Student: The target is the DUF6894 domain-containing protein from Microvirga, and the binder is a nanobody.
Target sequence: MPRFFFDIHDDEEFTPDREGLDLDGLEAAKAEAKKALPDIVKEEMPVGSRRDFTVDVKDAAGQIVWRVTLSLVVESPSQGSTANT
Starting nanobody, numbered straight along the chain: QVQLQESGGGLVQPGGSLTLSCAASGYTDDISKNGWFRQAPGKENEGVAAIYVSTGSTTYADSVKGRFTISRDNAKDTVYLRMNSLKPEDTAIYYCASREKLTVRNTKWKYWGQGTQVTVSS

Folding the sequences together gives this model.
């Protein structure tokens, strides 16, 4: 089973994955990143009008094989009373 | 091993101020973020403020921005929430929390205090 590493970025913090997961290939590694990002965003307090969370999926050689980003964008079409800043 | 204890809650008049403290013990190098959350009667738990341990960067909910200030004393492992211009809407149980560095295996706020009551009433 190949091992993949999942580095996480937000605007303030970079967390390298030193442990990794053994997964059944590239599609399984992509699926793990896609599963984790909503859970991260659910726990985070959004700030400003845009917040990006990125997972870099690396193979054992350290090559980035997937980059998966989840973005929250808050926008007011007019002078809104509910806009986040 | 990590234990968090809030203090400084109480009854205060609208427009008043309070400072909450969160004393921590048993922190490891894995703690990356501290935060304050609150739960008002009949409402969901909501994030109020957070601070990144490594950068000191802070974030705030829109409802408290400009009125509340989070800070951290690294030597004491203590996190503070200075609350100014308090409103009745700020009445809640306030919890401090700590989060480890994010991984695909560990995405949640892991350590929570017992809570301290803040009541804003005339």

Tutor: Keep in mind that computation supplies both the structures and the verdicts on binding here; no affinity has been measured.

Student: Start with W109Y. W109 sits in the binder's CDR3, where its side chain hydrogen-bonds to the backbone of target E43 and packs against that residue. Can the W109Y mutant out-bind the starting design in the predictions?

Tutor: No, it ties, so W109 stays. Y109 only grazes E43, so the contacts don't explain why nothing is lost. Perhaps this contact contributes little in the starting design.

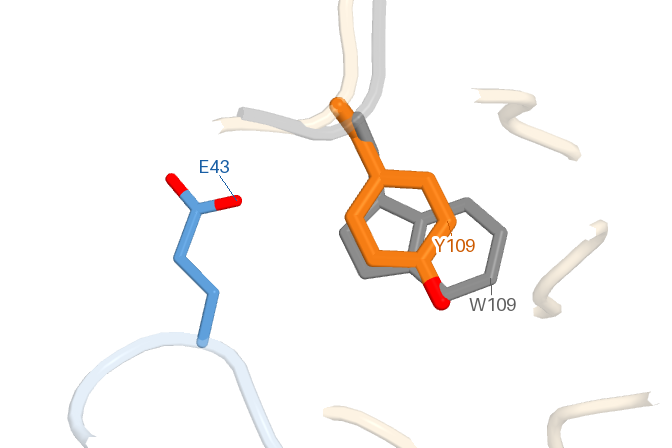
W109Y at target residue E43, with the old side chain in gray, the new one in orange and the target in blue. Only one of the repeated predictions is pictured each time, with dashes for its possible hydrogen bonds; the discussion ignores those that don't recur across predictions.

Student: Next is Y52R/S54K/V104P. In CDR2, Y52 hydrogen-bonds to target D10 and R51 and packs on E12 and E13, while S54 has no steady contact. In CDR3, V104 packs on F6 and A36. Would you expect this mutant to help the binder engage the target?

Tutor: No, it is predicted to hinder engagement badly, and the starting design remains the best design so far. The model gives no arrangement reliable enough to read new contacts from. Two added positive charges near acidic E12 and E13 sound attractive, but charge alone evidently doesn't rescue this combination. Which substitution does the harm can't be told.

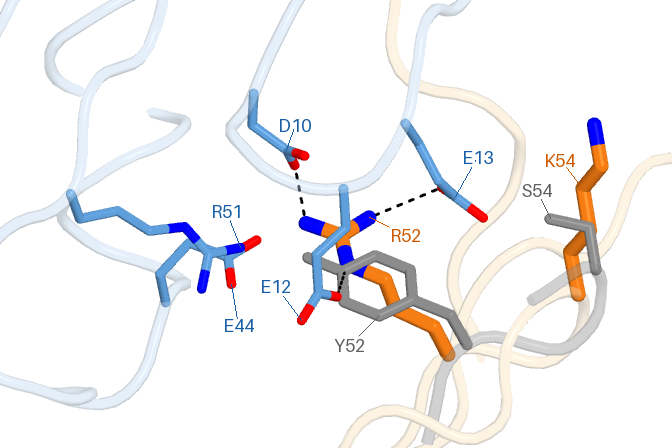
Y52R and S54K, with target residues D10, E12, E13, E44 and R51.

Student: What about Y52N/S57W/K101R? Y52 has the contacts I just described, S57 in CDR2 hydrogen-bonds to target E12, and K101 in CDR3 packs on T15. Does this mutant make the binder stickier to the target?

Tutor: No, it is predicted to be less sticky, a plain loss, and none of it is kept. The new contacts can't be modelled with confidence. One possible factor is that asparagine is smaller than tyrosine and has no aromatic ring, but the three changes aren't separated.

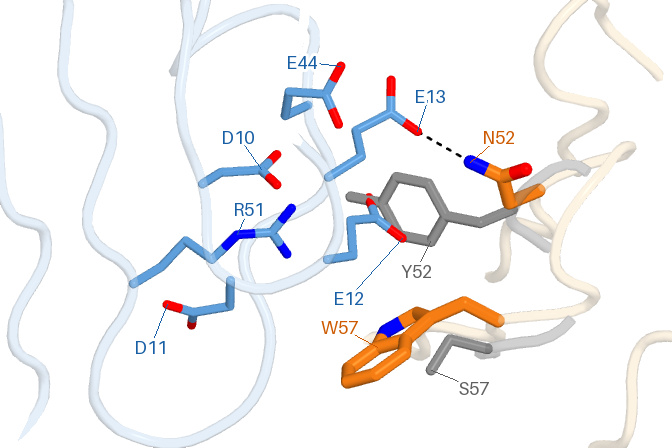
Y52N and S57W, with target residues D10, D11, E12, E13, E44 and R51.

Student: Now L102W/T107V, both in CDR3. L102 packs on target I8 and I40, and T107 on D39 and I40. Would this mutant outcompete the best design so far?

Tutor: Yes, plausibly it would: the prediction is plainly better, and both substitutions are carried forward. W102 now packs on I8, H9, D10, E13, I40, E44 and F53, while V107 keeps the contacts T107 had. Nearby, the binder's R105 swaps salt bridges with D17 and E19 for one with E32. The larger aromatic side chain at 102 probably helps by covering more of the target, though the pair was tested together.

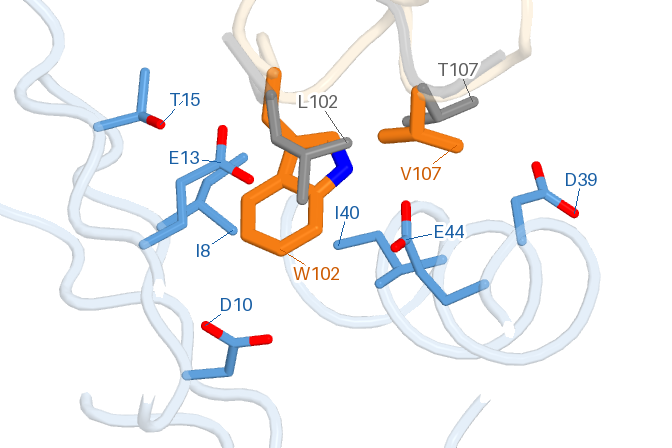
L102W and T107V, with target residues I8, D10, E13, T15, D39, I40 and E44.

Student: With W102 and V107 in place, take Y52W alone. Y52 now packs on target E12 and E13. How does predicted affinity change?

Tutor: Predicted affinity rises, again plainly, and W52 joins the best design so far. W52 packs on E12 and hydrogen-bonds to E13. Tryptophan offers a broad aromatic surface and can still form a hydrogen bond, which likely suits this spot. Since this is a single substitution, the gain belongs to it.

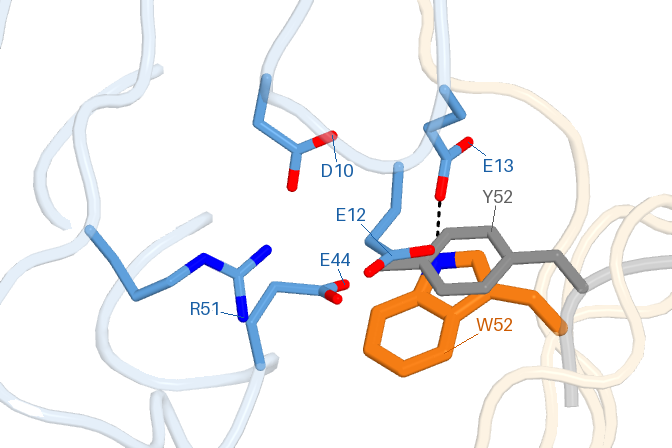
Y52W, with target residues D10, E12, E13, E44 and R51.

Student: Then S57H/R99S/W102F. S57 hydrogen-bonds to target E12, R99 in CDR3 forms salt bridges with E13 and E44, and W102 has its wide set of contacts. Can this mutant out-bind the best design so far?

Tutor: No, it is predicted to fall far short, and all three revert. H57 keeps the hydrogen bond to E12 and also packs on it. S99, however, has no steady contact, and F102 touches only E43 and E44. Lost charge at 99 and lost coverage at 102 are both plausible causes, but this mutant can't divide the blame.

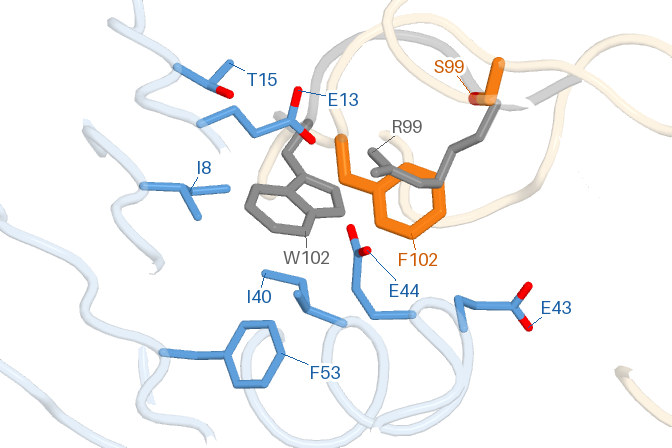
R99S and W102F, with target residues I8, E13, T15, I40, E43, E44 and F53.

Student: How about W102L/V104I? W102 still spans I8 through F53, and V104 now packs on target F6 and E32. Would you expect this pair to help the binder engage the target?

Tutor: No, it should hinder engagement severely, according to the prediction, so W102 and V104 stay. L102 is back to touching just I8 and I40, and I104 packs on F6 and A36. The smaller side chain at 102 may well be costly, but isoleucine's share is unknown.

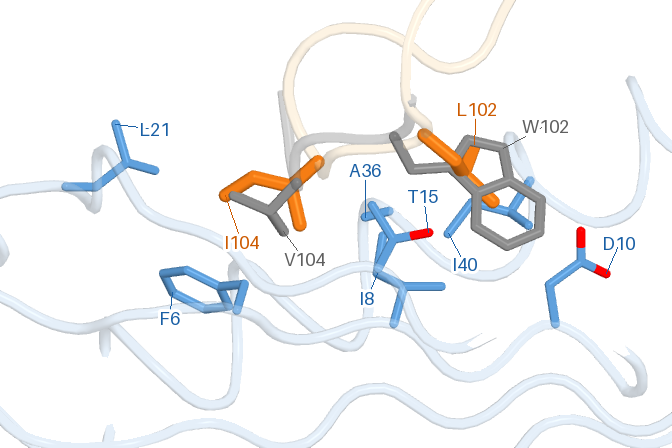
W102L and V104I, with target residues F6, I8, D10, T15, L21, A36 and I40.

Student: Next, K33G/A50F/K108N. K33 in CDR1 forms a salt bridge with target E44, A50 in CDR2 barely reaches M45, and K108 in CDR3 packs on E43. Does this mutant make the binder stickier?

Tutor: No, it is predicted to be far less sticky, and the best design so far is unchanged. No dependable new contacts emerge. Two positive charges vanish opposite an acidic stretch of the target, a likely handicap, though the bulky F50 could also matter.

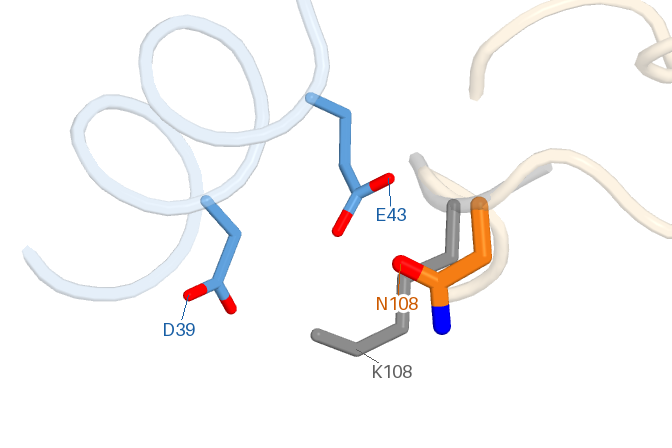
K108N, with target residues D39 and E43.

Student: Consider S32G/V104H. S32 in CDR1 hydrogen-bonds to target E13, and V104 packs on F6 and E32. Would this mutant outcompete the best design so far?

Tutor: No, plausibly it would lose, and by a wide predicted margin, so S32 and V104 remain. G32 hardly meets E13, and the binder's W52 loses its hydrogen bond to E13 too. H104 still packs on F6 and E32. Glycine has no side chain to hydrogen-bond with, which may contribute, but the histidine can't be cleared.

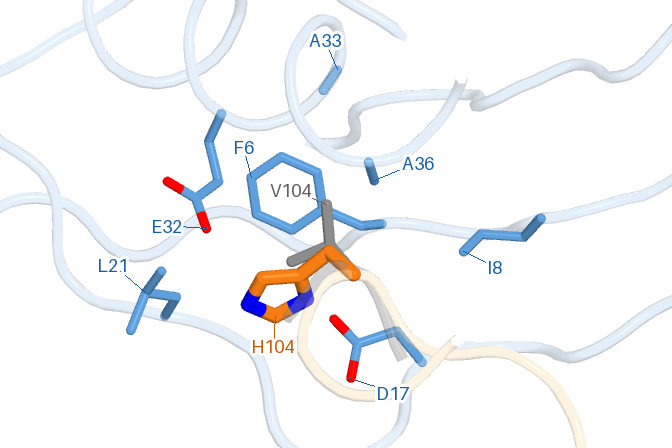
V104H, with target residues F6, I8, D17, L21, E32, A33 and A36.

Student: Here's a single substitution: S57L, where S57 hydrogen-bonds to target E12. What happens to predicted affinity?

Tutor: Predicted affinity falls sharply, so S57 stays. Where L57 goes isn't modelled reliably, but leucine's side chain can't hydrogen-bond to E12, a likely reason for the drop. With nothing else changed, the loss is down to this substitution.

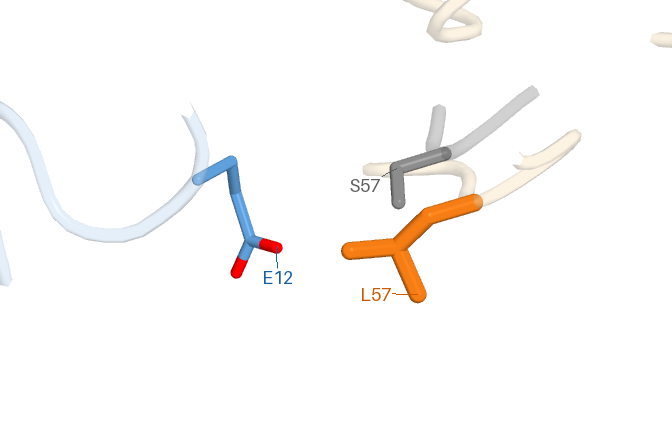
S57L, with target residue E12.

Student: Now T28D/N34T/T103H. T28 and N34, both in CDR1, have no steady target contact, and T103 in CDR3 just brushes target I8. Can this mutant out-bind the best design so far?

Tutor: Yes, it can, by a plain predicted margin, and all three are carried forward. Yet D28 and T34 still lack steady contacts, and H103 only brushes I8 and E19. The binder's R99 gains packing on E44. These small shifts don't really explain the improvement, and no single substitution can claim it.

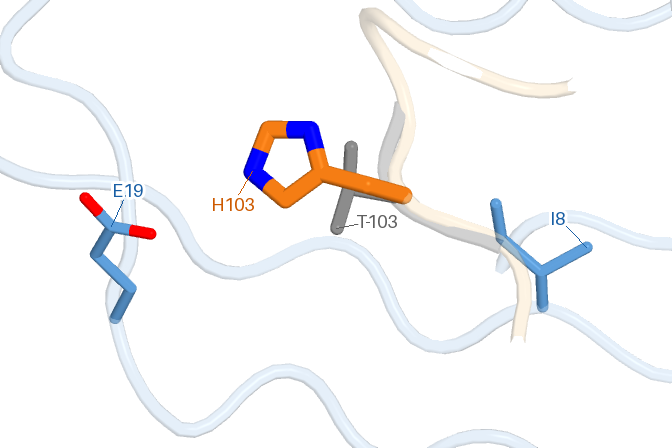
T103H, with target residues I8 and E19.

Student: On that new background, try R105Y/W109S, both in CDR3. R105 packs on target L21 and forms a salt bridge with E32. W109 packs on E43, with hydrogen bonds from both its side chain and its backbone. Would you expect this to help engagement?

Tutor: No, it is predicted to hinder engagement greatly, and both revert. Y105 makes new contacts with D17, E19, G20 and L21, but S109 has no steady contact and the whole binder shifts. Losing arginine's charge near acidic E32 may hurt, as may losing the aromatic ring at 109; the pair can't be untangled.

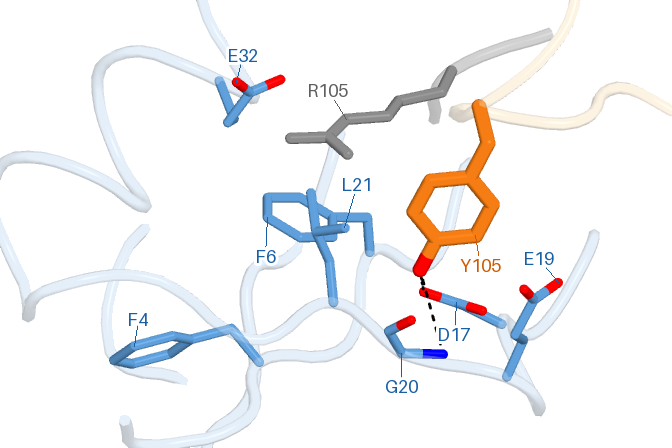
R105Y, with target residues F4, F6, D17, E19, G20, L21 and E32.

Student: What if only R99S is made? R99 forms salt bridges with target E13 and E44 and packs on E44. Does that make the binder stickier?

Tutor: No, it is predicted to be far less sticky, so R99 stays. The new pose is too uncertain to read, but serine carries no charge to pair with those two acids, the likeliest reason. Here the substitution stands alone, so the loss is its own.

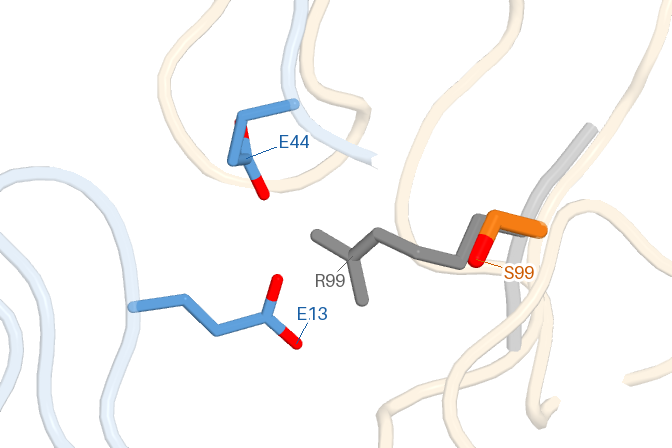
R99S, with target residues E13 and E44.

Student: Then S32K/H103Y. S32 hydrogen-bonds to target E13, and H103 lightly touches I8 and E19. Would this mutant outcompete the best design so far?

Tutor: No, plausibly it would lose heavily, and neither substitution is kept. K32 scarcely meets E13 despite its opposite charge, and Y103 only grazes I8. The lost hydrogen bond at 32 may matter, but the two changes come as a pair.

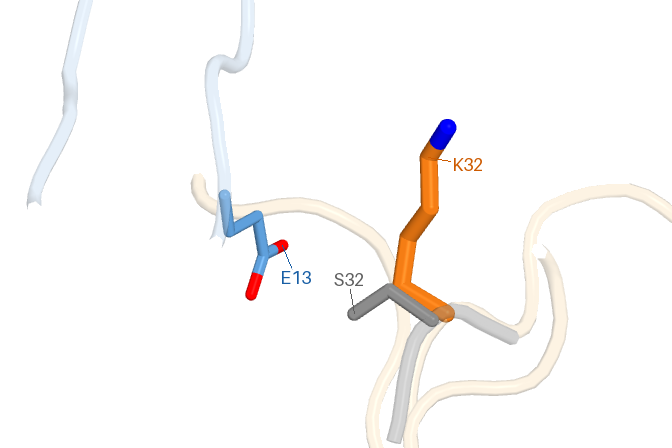
S32K, with target residue E13.

Student: How does K108R/W109R change predicted affinity? K108 packs on target E43 and forms a salt bridge with it, and W109 packs and hydrogen-bonds there as well.

Tutor: Predicted affinity falls steeply, so K108 and W109 stay. No trustworthy new contacts can be described. R108 keeps the positive charge, so lost charge isn't the explanation; losing the aromatic ring at 109 is one candidate, but not an isolated one.

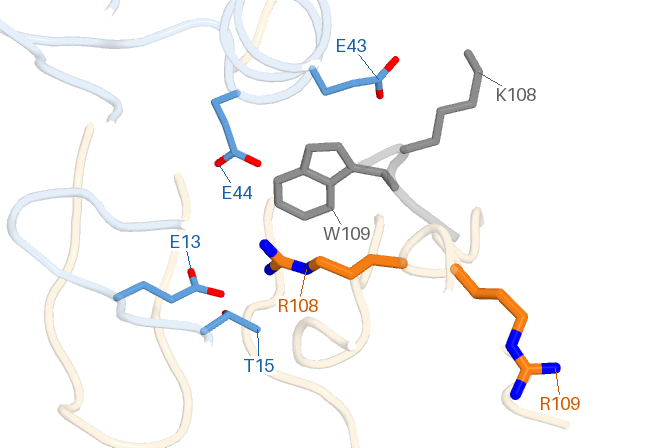
K108R and W109R laid onto the earlier design's pose, with target residues E13, T15, E43 and E44.

Student: And S57Y/W109H? S57 hydrogen-bonds to target E12, and W109 holds the same contacts with E43. Can this mutant out-bind the best design so far?

Tutor: No, it is predicted to fall far short, and both revert. The model can't settle the new contacts. Tyrosine is much bulkier than serine, which may not suit position 57, but the histidine at 109 could equally be at fault.

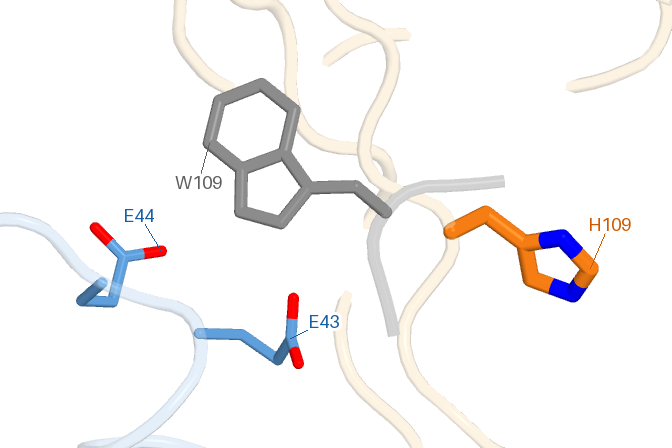
W109H, with target residues E43 and E44.

Student: Which design ends up on top?

Tutor: The T28D/N34T/T103H mutant, which also carries Y52W, L102W and T107V. It is predicted to be far better than the starting design.
Final nanobody: QVQLQESGGGLVQPGGSLTLSCAASGYDDDISKTGWFRQAPGKENEGVAAIWVSTGSTTYADSVKGRFTISRDNAKDTVYLRMNSLKPEDTAIYYCASREKWHVRNVKWKYWGQGTQVTVSS

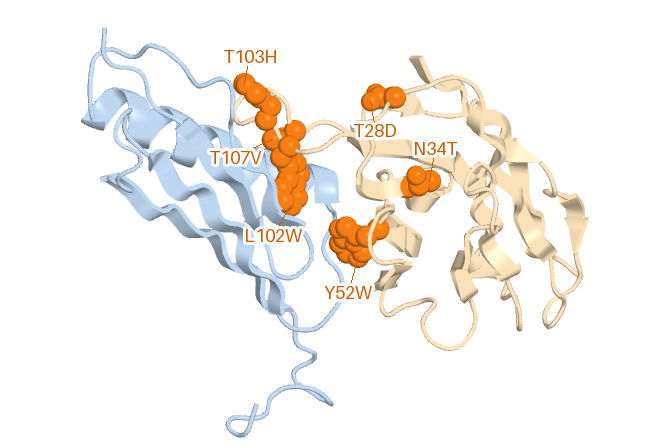
The whole final complex, with the target in pale blue, the binder in pale orange and the side chains that differ from the start as orange spheres.

Student: So what does this target want from a binder?

Tutor: The predictions favor positive charge facing its acidic residues and broad aromatic surface beside them. The clearest charge lesson is R99, opposite E13 and E44: serine there is costly on its own. K33, R105 and K108 also pair with acids, and mutants that change them do badly, but always alongside other changes.

At 52, tryptophan is favored over tyrosine, by a test of that change alone. At 102, tryptophan is the likely choice, since mutants with leucine or phenylalanine there fare far worse, though never in isolation. Position 57 wants a small, polar serine near E12: leucine clearly hurts, and the mutants with tryptophan, histidine or tyrosine also lose. Serine at 32 and valine at 104 look worth keeping, with less certainty.

W109 is subtler: tyrosine ties in the starting design, while serine, arginine and histidine appear only in losing pairs. The gain from 28, 34 and 103 is best kept as a set, because the contacts don't show which change matters. Above all, avoid removing the charge at 99 or putting a greasy side chain at 57.